Researcher: The target is a DUF6985 domain-containing protein from Gammaproteobacteria. Its binding site spans several beta strands and the loops around them.

Target sequence: MKEIVTSFGLIKLEEKNKEWATEPIKIKLLGNLECRFLFDDAYIFDINRTDYHSAISNFYTLNQSVLFSSSKYAFQYYKEITEQLDPNSDWYNENHVDIATEQDVWSHVQFSDVLYVSRNEEDATVYIVLGGSCDWEPEHGIQLVFKEGRFINRLSSIDFILTNEELGTVYESYT

Starting minibinder, 79 residues: MRRVYYRIRVLAPPIRRNGYLKFPVQFIEFDARTGRRLRIYERLVRYDPDEDDVVDNIDDPEVRRQLLRAIRRYIRRHR

Predicted structure:
Amino acid sequence: MKEIVTSFGLIKLEEKNKEWATEPIKIKLLGNLECRFLFDDAYIFDINRTDYHSAISNFYTLNQSVLFSSSKYAFQYYKEITEQLDPNSDWYNENHVDIATEQDVWSHVQFSDVLYVSRNEEDATVYIVLGGSCDWEPEHGIQLVFKEGRFINRLSSIDFILTNEELGTVYESYT
Amino acid sequence: MRRVYYRIRVLAPPIRRNGYLKFPVQFIEFDARTGRRLRIYERLVRYDPDEDDVVDNIDDPEVRRQLLRAIRRYIRRHR
């Protein structure tokens, strides 16, 4: 099997890396950015593969208001990182950003055009991972995780962790 | 001159799977002429510590060298 037909288009096997991915899809949440969804290794063997497809379909319906509803979490991330900085350091003088309001936070983020779709083994739920660069934390970026593609479940630095607690470990997050 | 260049960063500790490490890696693509950011994306990149090499097939050899350099740097910093 090398292609899977869905309501949102084709999912294709990239033979070089044995990775399943969609063709480019315009995503309203991201201002119609053309994005591809990259599937986890288990996708093709999952007896409930339609859960992955449903997550993408749900995500496809989201608009930018969902990002704006999460601005406070991104702004808390910004504030926490900035408050730890030494204002007399060279790094601060070269890299510090001033973000005046929560709404301004997204102008300092550039989102990835490749999203990761993964099932969490602990809760059997499919999540969509949206990464990006952010001006206030260039080394670790920003990650938004969407439970079932419906709502933001986790906002953090980029780590590909799907939930705030996995296997007894509590992961840093702002949600 | 290349039309684009990349900034490649390891973003978080790797996940060990089946004898190799999966590194969360960010790729930022820049216009080589203007320096503007064009694209950004993240991948879990497969690295074989026994071979000291990236398992994933990367078409651009310069990108592959940058990626391996970034992974090696991360490993050295976090020993």

How do they meet?

Modeller: Every structure and outcome here is a prediction, with no measured affinity behind it. Binder strand 4 runs along target Ser112 to Tyr116, making backbone hydrogen bonds. Neighbouring binder strands and loops reach target Ile158 and Phe160, and also Lys16 and Asn17. Each mutant is compared with its parent, the best design so far.

Researcher: What does Pro24→Ile do in binder strand 3?

Modeller: It is computed to be unfavorable. Proline rests against target Phe160, whereas the mutant has no reliable placement. Isoleucine usually suits strands, but the compact ring may fit better here. Pro24 stays.

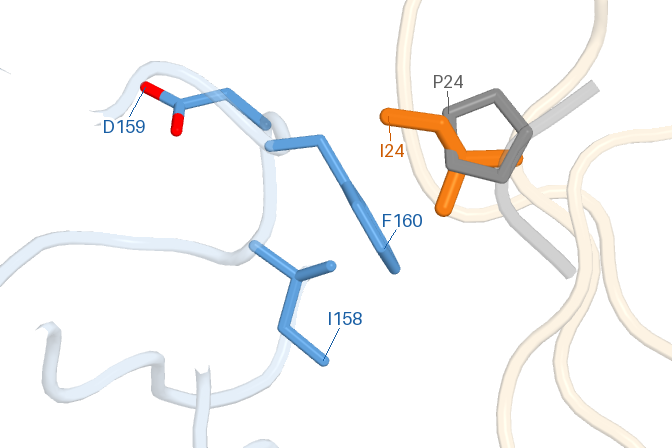
Pro24→Ile near target Ile158, Asp159 and Phe160, with the old side chain gray, the new one orange and target residues blue. Throughout, dashed lines are the polar contacts of just the one model drawn; the description keeps to bonds found in a majority of the models.

Researcher: And Tyr41→Phe with Glu42→Val, in strand 4?

Modeller: This mutant is expected to be a stronger binder and becomes the parent. Either ring at binder position 41 contacts target Val114. Glu42 hydrogen-bonds to target Ser112 but also lies against Ile158 and Phe160; valine sits against Ser112 and bonds to it through the backbone. The binder shifts, gaining a backbone bond from Leu44 to target Tyr116 while losing contacts at target Glu139, His140 and Asp159. Removing a charge from nonpolar surroundings may help, though neither swap is isolated.

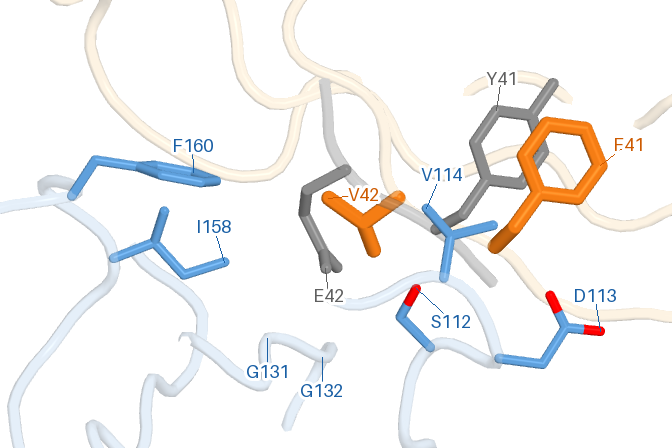
Glu42→Val and Tyr41→Phe with target Ser112, Val114, Ile158 and Phe160.

Researcher: What about Arg43→Glu in strand 4 with His78→Arg in the helix?

Modeller: The pair is computed to be strongly unfavorable and is dropped. In the parent, Arg43 forms a salt bridge with target Glu19 and contacts Leu38, Val114 and Tyr116, while binder His78 hydrogen-bonds to target Glu139. The mutant's position is uncertain. Repulsion between glutamates is plausible, but either swap could contribute.

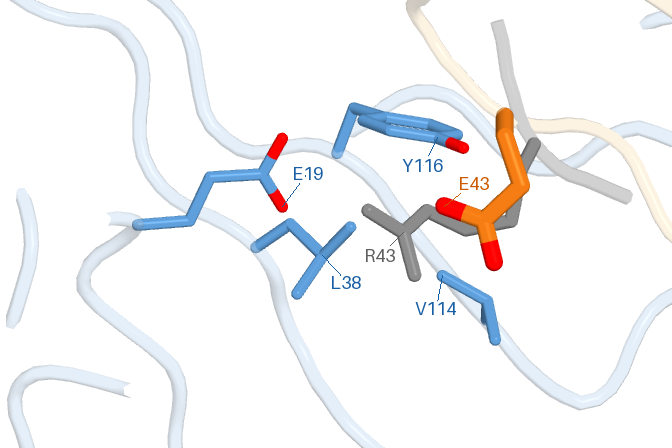
Arg43→Glu beside target Glu19, Leu38, Val114 and Tyr116.

Researcher: How does the loop swap Asn57→Gly fare?

Modeller: It is computed to be favorable and is carried forward. Asparagine only grazes target Asn17, whereas glycine makes a backbone hydrogen bond to it, perhaps because the loop bends more freely. Elsewhere, binder Lys22 gains a salt bridge with target Asp41, and contacts with target Glu139 and His140 return, although the one with Leu38 goes.

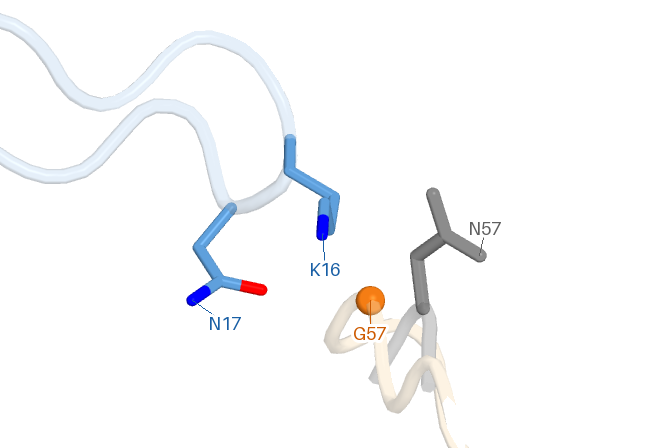
Asn57→Gly beside target Lys16 and Asn17.

Researcher: And Pro13→Arg, in another loop?

Modeller: That is computed to be about neutral, so the parent stands. Proline has no lasting target contact, and arginine merely brushes target His140. Binder Arg37 loses its hydrogen bond to target Gln110. Position 13 seems peripheral.

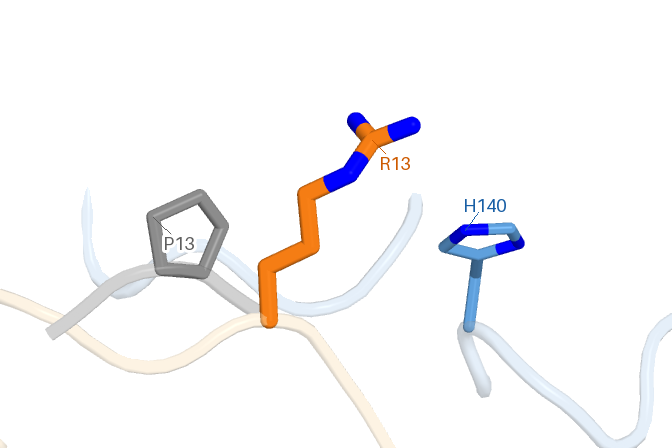
Pro13→Arg near target His140.

Researcher: What happens with Tyr20→Ile and Lys22→Tyr in strand 3?

Modeller: A much weaker binder is expected, and neither is kept. Position 20 makes no consistent target contact either way. Position 22 trades its salt bridge with target Asp41 for contact with Ser133, and the binder sits differently. The lost charge pair may matter, though position 20 could affect the binder's own fold.

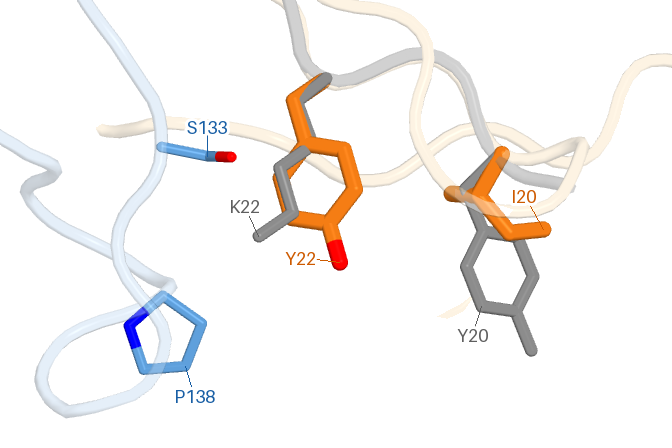
Lys22→Tyr and Tyr20→Ile with target Ser133 and Pro138, the old binder overlaid on the new pose.

Researcher: How about Arg43→His with Gly57→Ala?

Modeller: Together they are computed to be very unfavorable, leaving the parent unchanged. Histidine touches target Leu38 but lacks the bridge to Glu19. Alanine keeps the backbone bond to target Asn17 and adds contact with Lys16. Other contacts rearrange too, but I suspect the shorter, mostly neutral histidine cannot replace arginine.

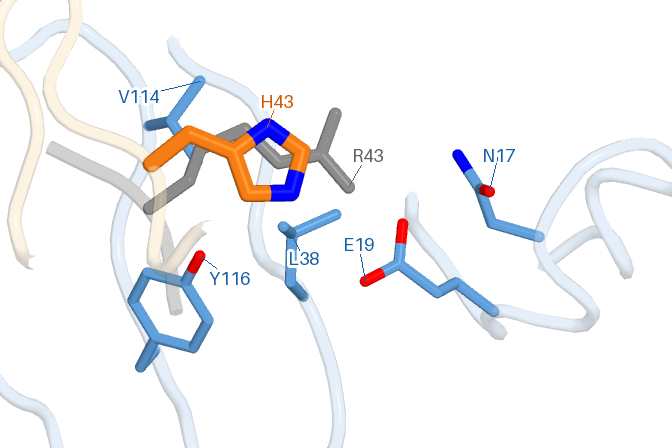
Arg43→His among target Glu19, Leu38, Val114 and Tyr116.

Researcher: And Lys22→Met with Arg46→Met, in strands 3 and 4?

Modeller: This mutant is expected to be a far weaker binder and is set aside. The parent's Lys22 pairs with target Asp41, and its Arg46 hydrogen-bonds to the backbone of target Asn17. Methionine is long but offers neither charge nor a side-chain donor, which may explain why no dependable complex emerges.

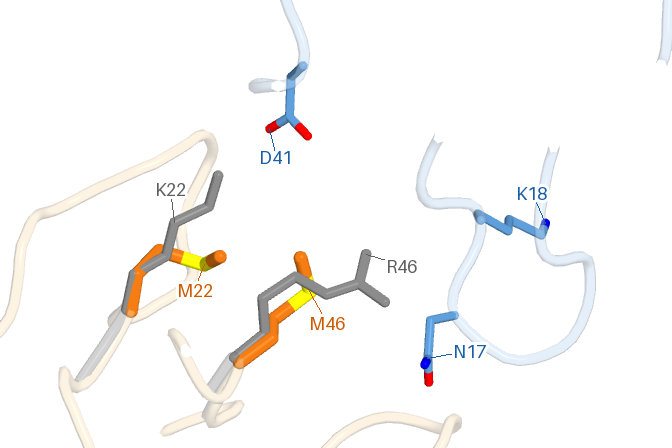
Lys22→Met and Arg46→Met near target Asn17, Lys18 and Asp41, with the mutant overlaid on the parent's pose.

Researcher: What of the loop swap Leu11→Tyr with Arg43→Glu?

Modeller: They are computed to be highly unfavorable, so the parent remains. Leu11 nestles against target His140 and Ile158, and binder Arg43 pairs with target Glu19. The mutant cannot be placed reliably. Tyrosine may crowd its neighbours, but the charge reversal could be enough by itself.

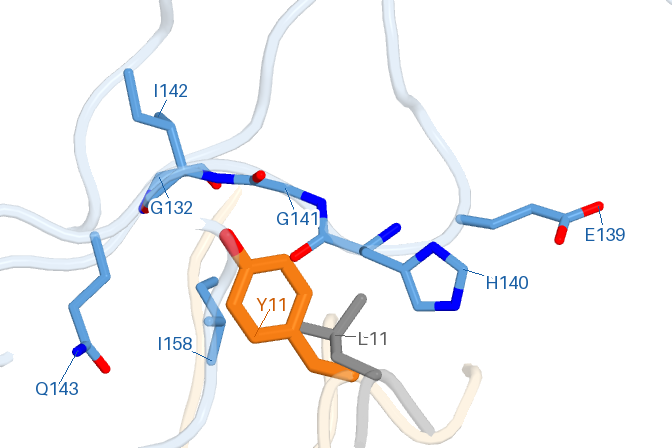
Leu11→Tyr near target Glu139, His140 and Ile158, with the mutant overlaid on the parent's pose.

Researcher: And Leu44→Phe in strand 4 with Asp56→Phe in a loop?

Modeller: We expect a much weaker binder, and both are dropped. Leu44 lies against target Tyr116 and Phe160, with a backbone bond to Tyr116, while binder Asp56 hardly reaches target Asn17. No clear binding mode emerges. A rigid ring at position 44 might fit poorly against those aromatics.

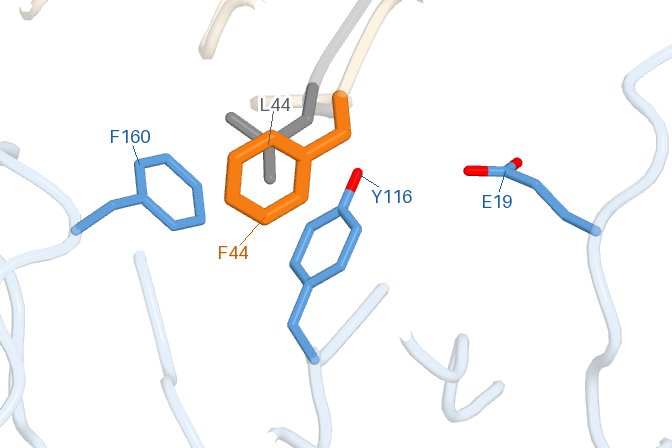
Leu44→Phe beside target Glu19, Tyr116 and Phe160.

Researcher: What about Leu44→Met with the loop swap Asp59→Ile?

Modeller: That combination is computed to be strongly unfavorable and is not kept. It replaces the branched leucine at target Tyr116 and Phe160 with a flexible chain, and removes the acid that pairs with target Lys16. With the mutant's placement unresolved, either loss could be responsible.

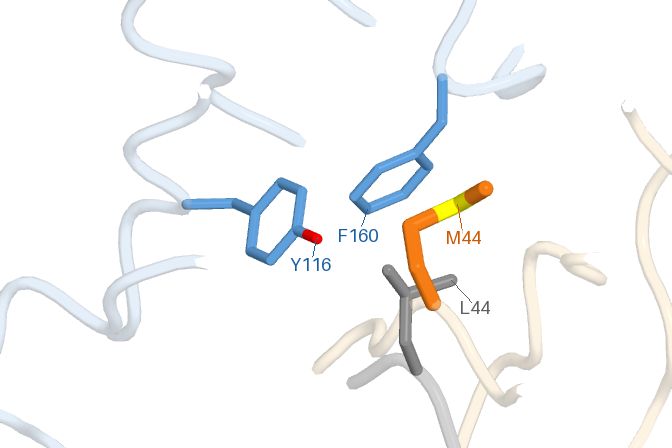
Leu44→Met beside target Tyr116 and Phe160.

Researcher: And Leu11→Ile with Asp59→Asn?

Modeller: The mutant is expected to be a far weaker binder, so the parent holds. Isoleucine moves the branch point of the residue facing target His140 and Ile158, and asparagine removes the charge facing target Lys16. Shape or charge may matter, but there is no trustworthy complex to tell which.

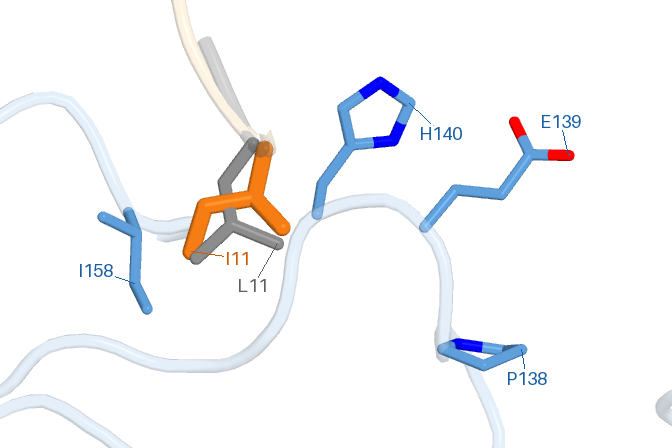
Leu11→Ile near target His140 and Ile158, with the mutant overlaid on the parent's pose.

Researcher: What does Gln26→Arg do in strand 3?

Modeller: It is computed to be very unfavorable, and glutamine stays. Gln26 only skims target Gly132, Ser133 and Pro138, yet the mutant has no convincing placement. Those light contacts do not explain so large an effect; arginine may simply lack room.

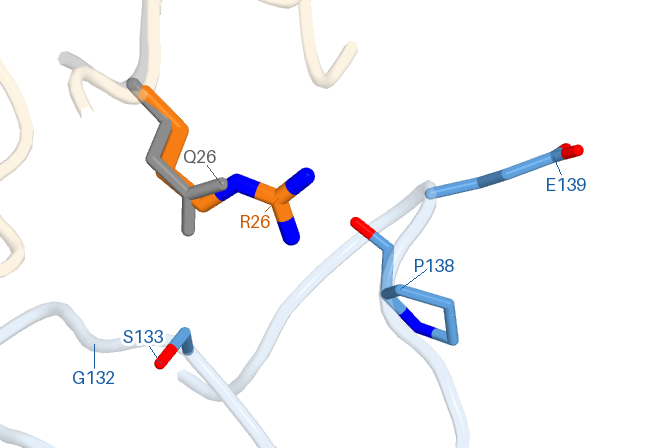
Gln26→Arg near target Gly132, Ser133, Pro138 and Glu139, with the mutant overlaid on the parent's pose.

Researcher: How do Arg43→Gly and Leu44→Phe fare together?

Modeller: A much weaker binder is expected, and the parent is retained. Glycine removes the bridge to target Glu19 and may loosen the strand, while phenylalanine enlarges the residue facing target Tyr116 and Phe160. Where this mutant would sit is unclear.

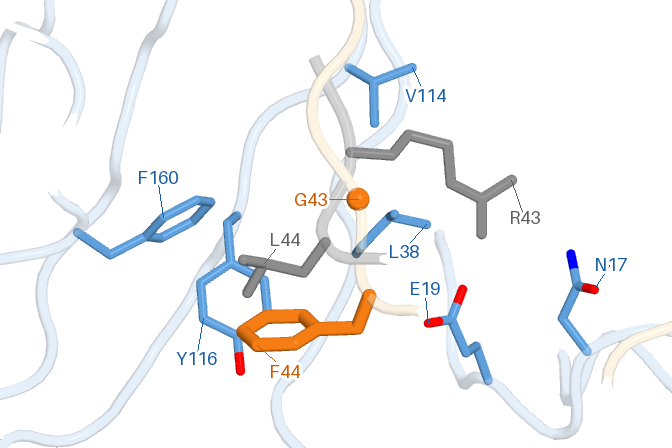
Leu44→Phe and Arg43→Gly with target Glu19, Leu38, Tyr116 and Phe160.

Researcher: And Ile40→Tyr in strand 4 with Gly57→Ala?

Modeller: The pair is computed to be favorable, making this the new parent. Tyrosine keeps isoleucine's contacts with target Gln110 and Ser133 and its backbone pairing with Asp113. It also reaches target Ser112 and Gly132, and hydrogen-bonds to the backbones of Gly132 and Ser133, as an aliphatic side chain cannot. Alanine exchanges the bond to target Asn17 for contact with Lys16. Binder Arg43 regains target Leu38 and Tyr116. Tyrosine's polar-tipped ring offers a plausible explanation, but the credit belongs to the pair.

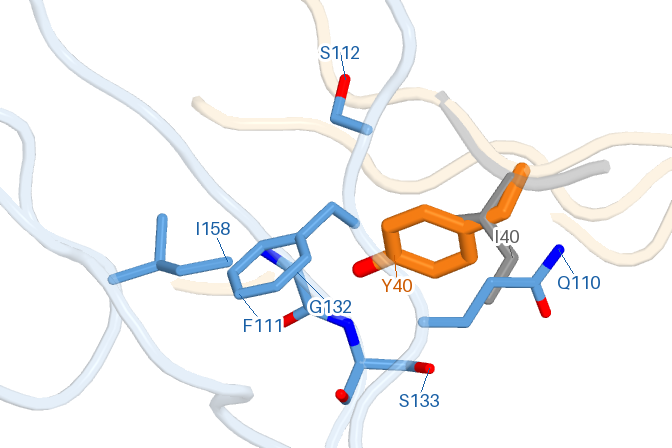
Ile40→Tyr among target Gln110, Ser112, Gly132 and Ser133.

Researcher: What about Tyr40→Ser with Ala57→Lys?

Modeller: This is expected to be a far weaker binder and is dropped. Serine retains only the backbone pairing with target Asp113, apparently too short to reach what tyrosine does. Lysine gives up alanine's contact with target Lys16, possibly through charge repulsion, and scarcely meets Asn17. Hydrogen bonds from binder Arg37 to target Ser133 and binder Arg43 to target Tyr116 also disappear.

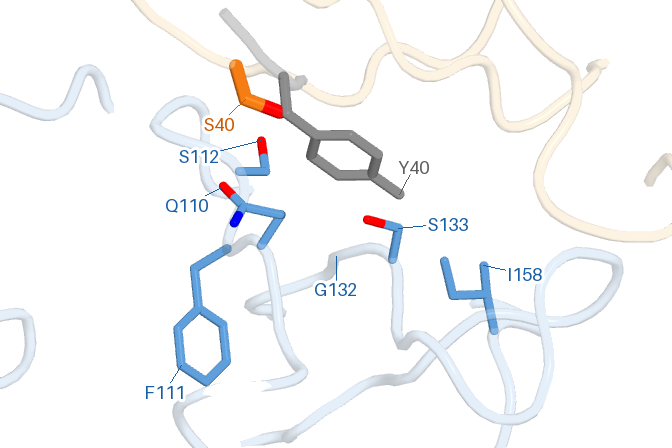
Tyr40→Ser among target Gln110, Ser112, Gly132 and Ser133.

Researcher: And the loop swap Ala12→Tyr with Arg43→Tyr?

Modeller: They are computed to be highly unfavorable, and neither is kept. Ala12 lightly touches target Ile158 and Asp159, where a large ring might not fit. Tyrosine at binder position 43 cannot reproduce the salt bridge to target Glu19. Both explanations are tentative, since the mutant has no well-defined placement.

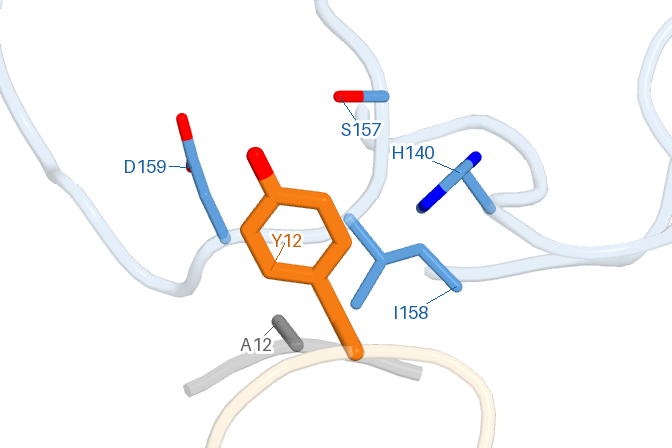
Ala12→Tyr near target His140, Ser157, Ile158 and Asp159.

Researcher: Which design comes out best overall?

Modeller: The one carrying Ile40→Tyr, Tyr41→Phe, Glu42→Val and Asn57→Ala, the last by way of glycine. It is expected to be a much stronger binder than the start, and its interface is predicted with confidence.

Final sequence: MRRVYYRIRVLAPPIRRNGYLKFPVQFIEFDARTGRRLRYFVRLVRYDPDEDDVVDAIDDPEVRRQLLRAIRRYIRRHR

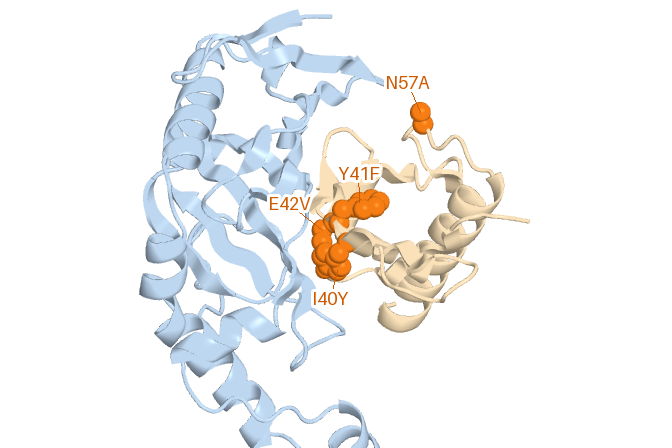
The whole final complex, with the target pale blue, the binder pale orange and side chains that differ from the start as orange spheres.

Researcher: So what does this target want from a binder?

Modeller: The predictions favor an interface built on binder strand 4, with backbone bonds to target Ser112, Asp113 and Tyr116. Along that strand, they favor tyrosine at 40 reaching target Gly132 and Ser133, an aromatic at 41 against target Val114, and a small nonpolar residue at 42. Arginine at 43 pairs with target Glu19, and leucine at 44 fits against target Tyr116 and Phe160.

Around the strand, binder Leu11 and Pro24 supply nonpolar contacts, Lys22 and Arg39 pair with target Asp41 and Asp113, and binder Arg37 and Arg46 provide hydrogen bonds. A small residue suits binder position 57.

The predictions argue against isoleucine at binder position 24 and arginine at 26. They also discourage shrinking Tyr40 to serine, replacing Leu11 or Leu44, or removing the binder's charges at 22, 43, 46 or 59, though that evidence comes from paired swaps. The most repeated warning concerns Arg43: every mutant lacking it is expected to be a far weaker binder.